# Shaping a helical minibinder against TraA

The target is the TraA protein of Actinomycetes, possibly a single domain of it: MSLILGEPTFTKTSEIRDYCENGRKLIRPLANEFRIASEELKAALKEIPGQSPWLLGADSKVRAMIVAKHLEHAAEGVEATCAGLIRTWLSFDKHFLQDMKKSKRAFDIKG

The starting binder has 65 residues: MKERLRRLYRRLLSIFVKFAEIAESVADDDDDDDDDDSDEFFKNLLNIISNLFKVLSVIKKILNS

Co-folded model of the target and the binder:
């Protein structure tokens, strides 16, 4: 009985590829959002100069830069995660192919 | 001013939760696979979560002051 496994090779590969692509599509825009949020946060924190007037706002500027760096690091992490999704897809695809070869005996969809 | 920071805080917290859910899904896959690439992927997710937590902590501290 091979109705379920009609053209499983390219169909299953396409499903795996779409799954990974959807993950990247969801995550990648967040890197850009983090960079935009970094600029918004810097601007907002600079407008809080009431911490110490004699520092001429230097303490607020330093705080803004530190917080913005964390958002930039998060954005870099998103980019690394997107690259890792590609590597995970390749590893998953490799293991999936190995499972197909081993699972020929477990090919018991119904007979 | 502080209202703008509160909205940013809520937005980043929402994203933080989303990444935590993704990390949980990846950890579920980690039981049967000792692949180095899977460990790097999970480590990258935890790094994102850690950085978001630091930002959230700073914003919350400012909002509470």
């Amino acid at each position: 009985m091979s109705l379920i496994l009609g053209e499983p090779t390219f169909t299953k590969t396409s499903e795996i590829r779409d799954y990974c692509e959807n993950g990247r599509k969801l995550i990648r825009p967040l890197a850009n959002e983090f960079r935009i949020a970094s600029e918004e946060l810097k601007a907002a924190l600079k407008e809080i100069p009431g911490q110490s007037p004699w520092l001429l706002g230097a303490d607020s500027k330093v705080r803004a830069m530190i917080v913005a760096k964390h958002l930039e690091h998060a954005a870099e992490g998103v980019e690394a995660t997107c690259a890792g999704l590609i590597r995970t897809w390749l590893s998953f695809d490799k293991h999936f192919l190995q499972d197909m070869k081993k699972s020929k005996r477990a090919f018991d969809i119904k007979g | 001013m502080k209202e703008r920071l509160r909205r940013l805080y809520r937005r980043l917290l929402s994203i933080f939760v989303k990444f935590a859910e993704i990390a949980e899904s990846v950890a579920d896959d980690d039981d049967d696979d000792d692949d180095d690439d899977s460990d790097e992927f999970f480590k990258n997710l935890l790094n994102i979560i850690s950085n978001l937590f630091k930002v959230l902590s700073v914003i919350k501290k400012i909002l509470n002051s």

The site lies mostly on target helices, one stretch running from Y19 to E47 and another from R63 to S91. Every structure and outcome here is computed, so each statement about binding is a prediction rather than a measurement.

Mutations always belong to the binder, and each candidate is compared with the baseline, the best design so far. We begin with the starting binder, which has no reliably modelled position on the target.

## Along the two binder helices

Will I48→Q/N51→Y/L52→M let the binder engage the target more strongly?

Result: No, less strongly, as modelled. All three positions lie in helix 2. Neither design docks convincingly, so contacts cannot explain the decline.

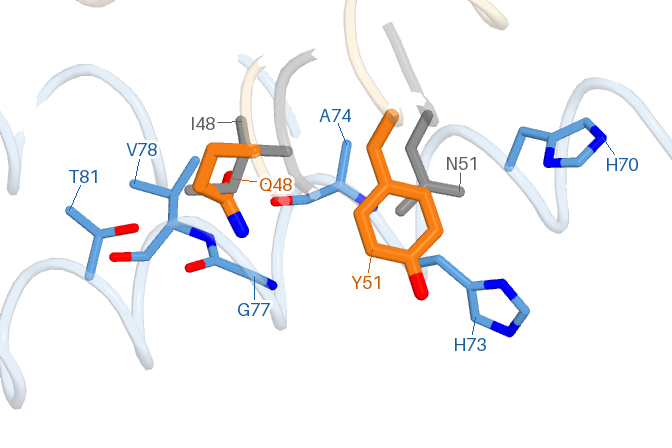
I48→Q and N51→Y near target H70, H73, G77 and V78, with old side chains gray, new ones orange and target residues blue. These views use one predicted model apiece and draw its polar contacts as dashes; only those that persist from model to model count as bonds in the text.

Does the L8→V/F41→L/N44→T candidate lose affinity?

Result: No, predicted affinity is preserved. Contacts do emerge: V8 in helix 1 meets target E40 and L41, while binder L41 and T44 in helix 2 both rest on target T81. They bring no clear advantage, and the baseline stays.

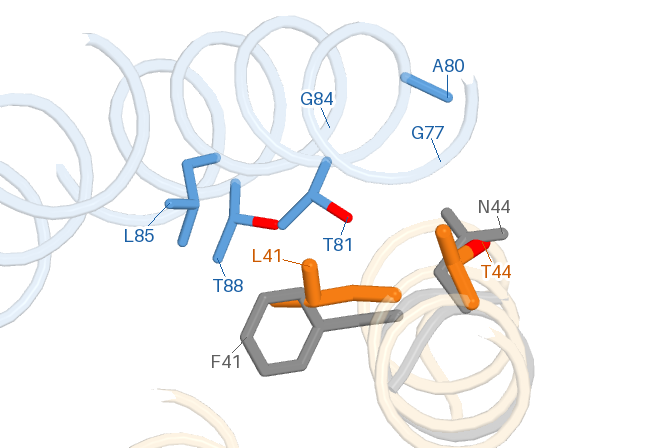
F41→L and N44→T near target G77, T81 and L85.

Is L8→M/I15→F/K18→H/L52→Y worse at binding than the baseline?

Result: Yes, it is predicted to be worse. Three mutations fall in helix 1 and one in helix 2, but without a dependable pose we cannot locate the harm.

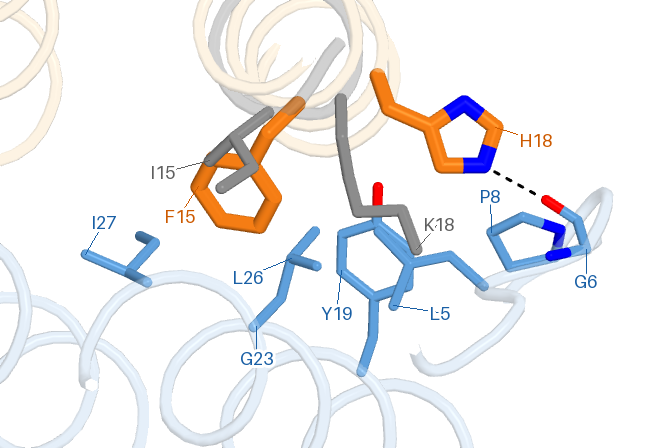
I15→F and K18→H near target Y19, L26 and I27, with the old binder laid onto the new pose.

Will I48→M/I62→M strengthen the hold on the target?

Result: No, the modelled hold is weaker. Two branched side chains in helix 2 become flexible methionines, and the placement remains too uncertain to interpret.

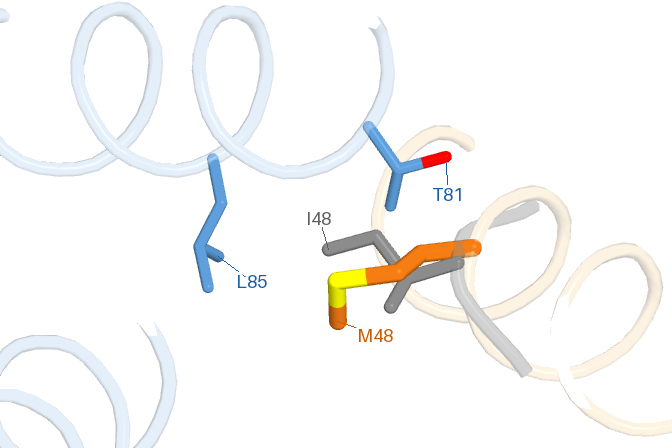
I48→M near target T81 and L85, with the old binder laid onto the new pose.

Does K18→F/I22→F/D29→L/N51→H cost affinity?

Result: No, predicted affinity rises greatly, and the binder takes up a defined position. In helix 1, F18 and F22 both lie against target I27, while L29 only grazes target F92. In helix 2, H51 hydrogen-bonds to target H70 and packs against it and H73.

Aromatic rings covering a hydrophobic patch, with a directional bond on the other helix, plausibly settle the binder, though no single mutation can take the credit. All four enter the baseline.

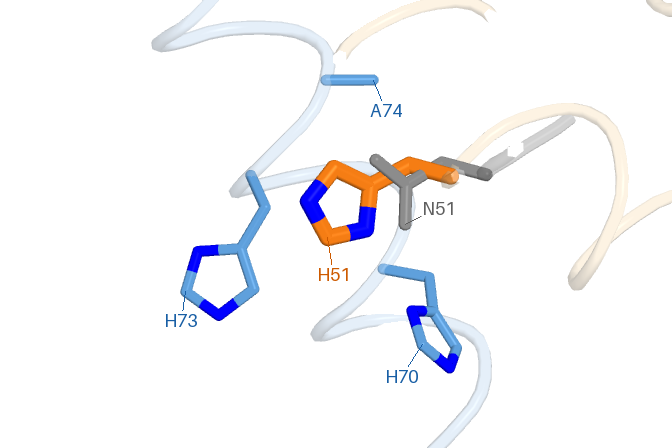
N51→H beside target H70, H73 and A74.

## The rim and the packing beside it

Is R4→E/L13→H/D39→R a poorer binder than the baseline?

Result: No, it is predicted to be better, and all three mutations are kept. R4, early in helix 1, formed a salt bridge with target E47, whereas E4 sits near the like charge of target E40. Positions 13 and 39 make no lasting target contact before or after. The contacts do not explain this gain.

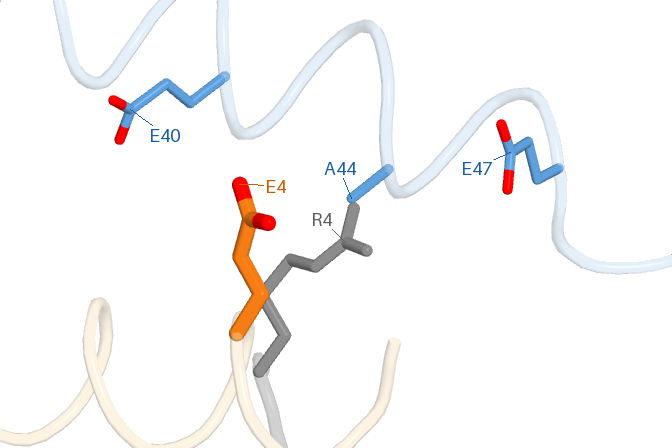
R4→E near target E40, A44 and E47.

Will F22→M/L29→I/L45→E/K54→R make the binder grip more tightly?

Result: No, the predicted grip is far weaker. The mutated positions keep their partners: 22 meets target L5, 45 brushes T81, 54 rests on H70, and 29 has none. Elsewhere, binder F41 loses target G84. Removing a ring and putting a charge in place of leucine may both undermine hydrophobic packing.

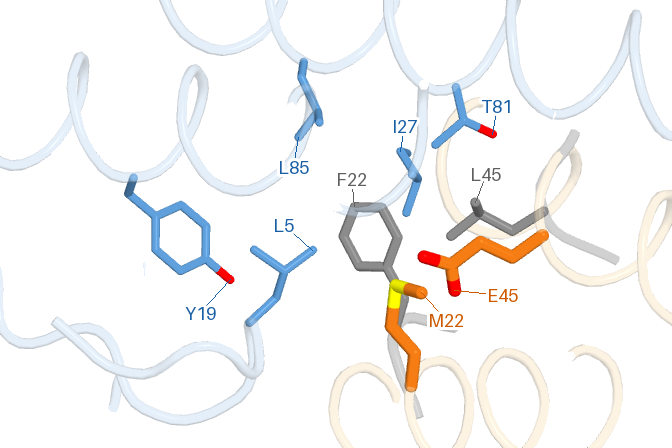
F22→M and L45→E near target L5, I27, T81 and L85.

Does E4→N/F22→Y/S25→F/I48→V lose affinity?

Result: Yes, much predicted affinity is lost. Yet N4 removes the like-charge encounter, Y22 adds target Y19 and I27 to its contact with L5, and F25 packs on the Y19 that serine only skimmed. V48 still meets target G77 and V78, perhaps less snugly. The contacts leave the loss unexplained: touching more residues need not mean fitting better.

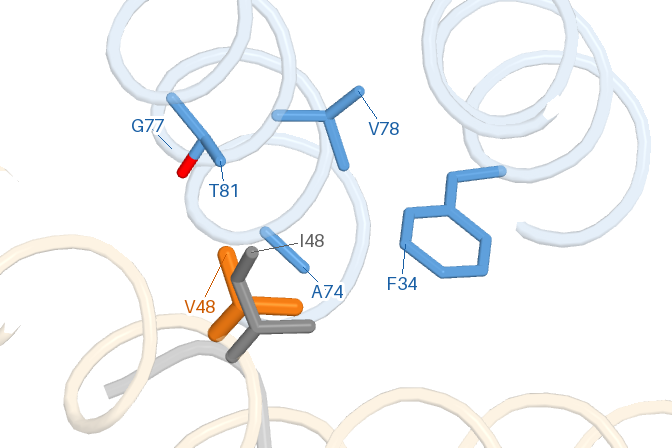
I48→V near target A74, G77 and V78.

Is M1→S/F41→V worse at binding than the baseline?

Result: No, modelled binding is better, and both mutations carry forward. At the binder's tip, M1 lay on target A44 and I48; S1 instead makes a backbone hydrogen bond to target E47. V41 keeps target G84 and L85 but gives up T81.

Binder L5 gains target L45 and I48, and binder L8 gains target E40, although binder F19 loses target V78. Smaller side chains may let the helices seat differently.

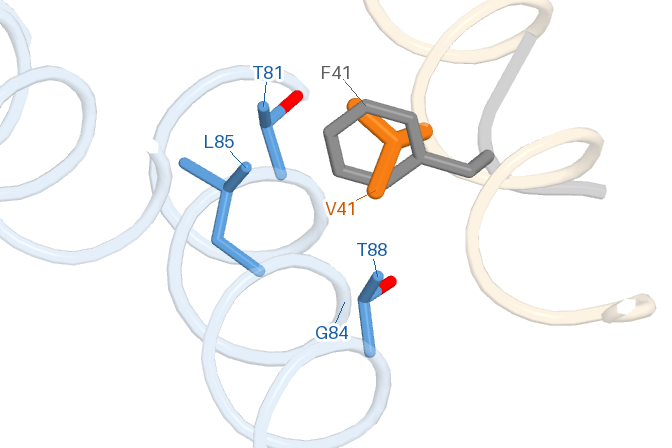
F41→V near target T81, G84 and L85.

## The flanks of the interface

Will V17→I/S25→E/E40→V/N44→H engage the target more strongly?

Result: No, about as strongly in the model, so the baseline stands. Binder V40 forfeits a salt bridge to target R87, while H44 reaches target A80 as well as T81. E25 keeps serine's hydrogen bond to target Y19 as binder V26 loses its hold there, and position 17 stays clear of the target. Gains and losses may cancel.

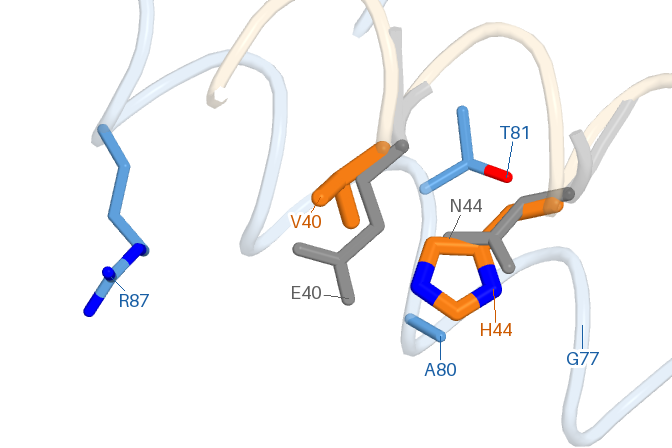
N44→H and E40→V near target A80, T81 and R87.

Does S25→E/D30→V/D33→T give up affinity?

Result: No, predicted affinity is preserved, and the baseline is unchanged. E25 again bonds to target Y19 and also reaches target S2, L3 and I4, though binder V26 loses its backbone bond to Y19. T33, in the connecting loop, picks up target F92, and position 30 remains without a partner. Contacts with the target's possibly mobile N-terminus may be worth little.

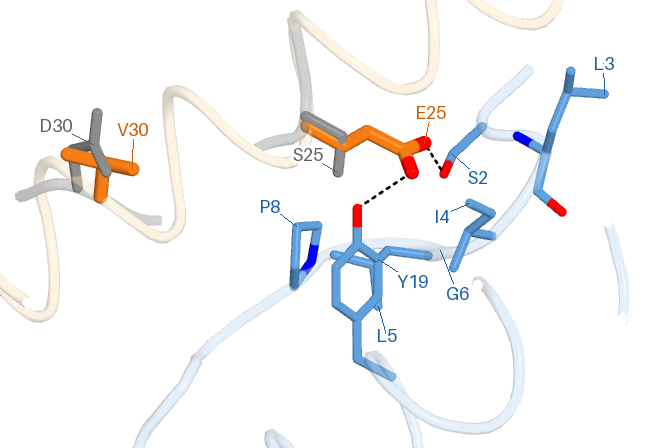
S25→E and D30→V near target S2, L3, I4 and Y19.

Is E21→N/L45→F a weaker binder than the baseline?

Result: Yes, it is predicted to be far weaker. Position 21 has no steady target partner either way, and F45 meets target T81 as leucine did. However, three other binder–target pairings vanish: R7 with E40, S25 with Y19, and N44 with T81. The bulkier ring may shift the helices, though it is never tested alone.

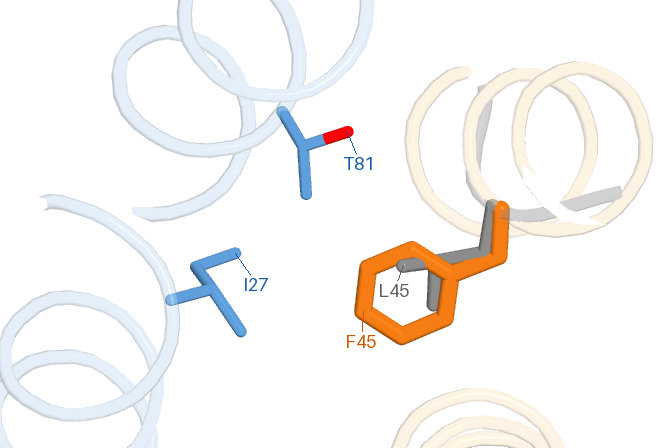
L45→F near target I27 and T81.

## The face around target F34 and V67

Will S14→I/I15→Q/K54→R tighten binding?

Result: No, predicted binding is about the same, and none is adopted. Position 14 stays off the target, Q15 retains isoleucine's contacts with target L30 and F34, and R54 rests on target H70 as lysine did. Binder R11 switches its salt bridge from target E33 to E40, while binder R7 loses its own. This charged edge seems able to rearrange.

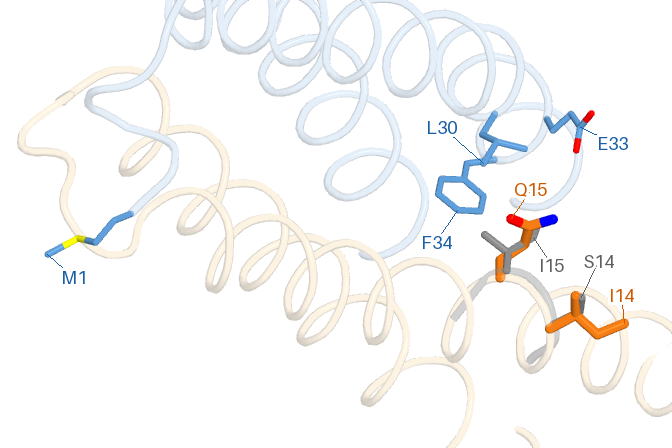
I15→Q and S14→I near target L30, E33 and F34.

Does R7→H/F18→N/L52→F/I59→Q lose affinity?

Result: Yes, the predicted loss is large. H7 drops the salt bridge to target E40, and N18 abandons the patch of target L26, I27 and L30 that phenylalanine covered. F52 adds target L71 to F34, while Q59 sets a polar amide against target L41. Lost hydrophobic cover is a likely contributor, though the four effects cannot be separated.

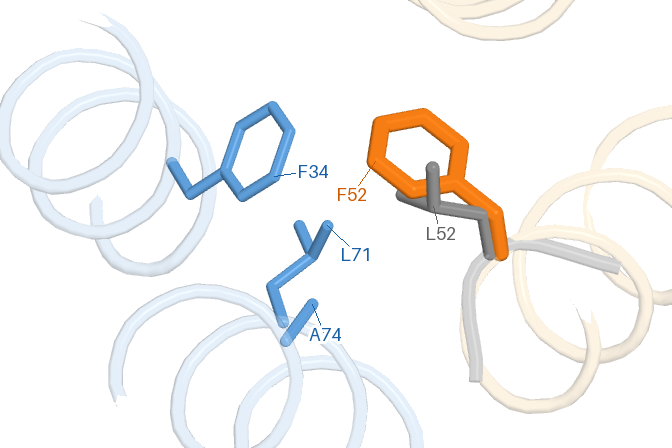
L52→F near target F34, L71 and A74.

Is L12→W/V58→L worse at binding than the baseline?

Result: Yes, far worse in the model. W12 reaches target A37 as well as F34, while L58 keeps target V67 but loses R63. Binder R7 loses its salt bridge and binder V26 its backbone bond. Both side chains grow, so crowding may displace the binder.

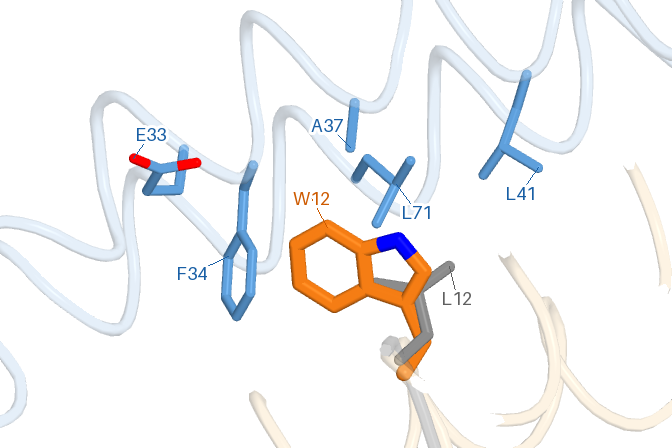
L12→W near target F34, A37 and L41.

## The ends of the helices and the connecting loop

Will L29→F/V55→N/I62→D let the binder hold on more strongly?

Result: No, predicted binding is much weaker. Position 29 moves from target Y19 to F10 and T88. N55 loses target H70 and places a polar group against V67 and L71, where valine is the more natural match. D62 trades packing on target R63 for a salt bridge, which apparently cannot offset the other changes.

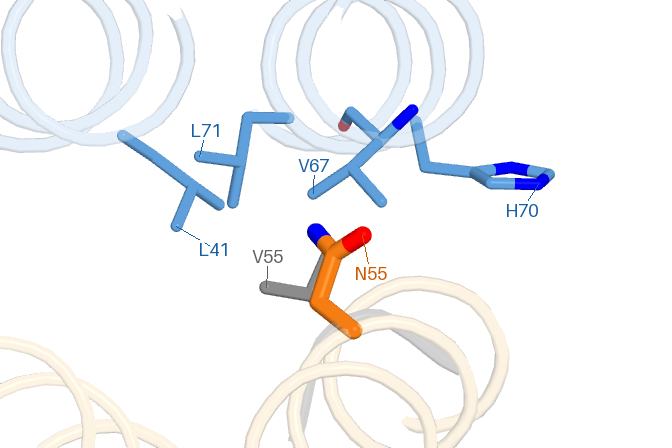
V55→N near target V67, H70 and L71.

Does S25→L/D35→N cost affinity?

Result: Yes, predicted affinity falls. L25 packs on target Y19 but cannot supply the side-chain hydrogen bond that serine and glutamate made. In the loop, D35 bonded to target S91, whereas N35 merely brushes T88. Either lost bond could matter.

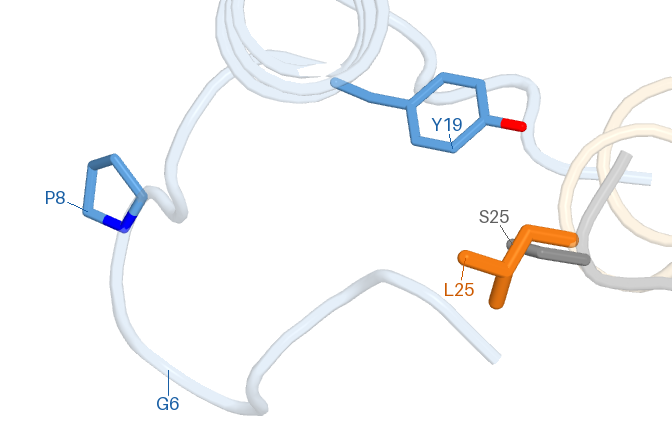
S25→L near target G6, P8 and Y19.

## What TraA wants from a binder

The best design carries M1→S/R4→E/L13→H/K18→F/I22→F/D29→L/D39→R/F41→V/N51→H. It has a confidently modelled interface and is predicted to bind far better than the start.

Its sequence is: SKEELRRLYRRLHSIFVFFAEFAESVADLDDDDDDDDSREVFKNLLNIISHLFKVLSVIKKILNS

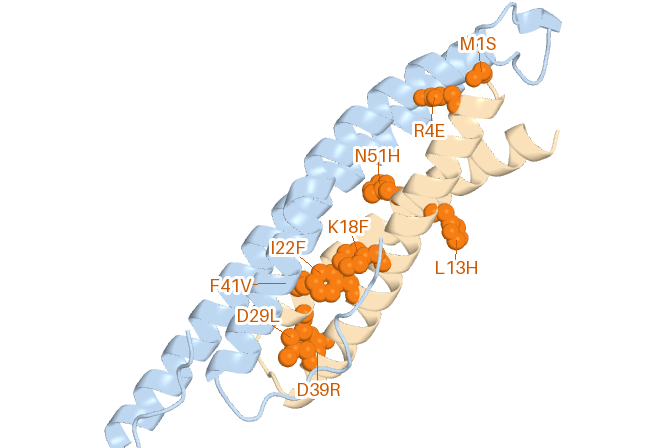
The final complex, with the target pale blue, the binder pale orange and side chains that differ from the start as orange spheres.

The predictions favor a hydrophobic stripe on helix 1, with binder F18, F19 and F22 gathered around target I27, and leucines at 5, 8 and 12 covering target L45, L41 and F34. On helix 2, they favor moderately sized aliphatic residues at 41, 45, 48, 52, 55, 58, 59 and 62, mostly along the target stretch from R63 to L85, with binder H51 bonding to target H70.

At the edges, they favor hydrogen-bonding side chains at binder 25 and 35, facing target Y19 and S91. Salt bridges seem more negotiable, since candidates lacking the one from binder R7 or E40 can match the baseline.

The models argue against extra bulk at binder 12, 45, 52 or 58, and against polar replacements at 18, 45, 55 or 59, although position 15 tolerates glutamine. Because mutations always come in groups, these preferences are inferences, and an added contact alone is a poor guide to predicted affinity.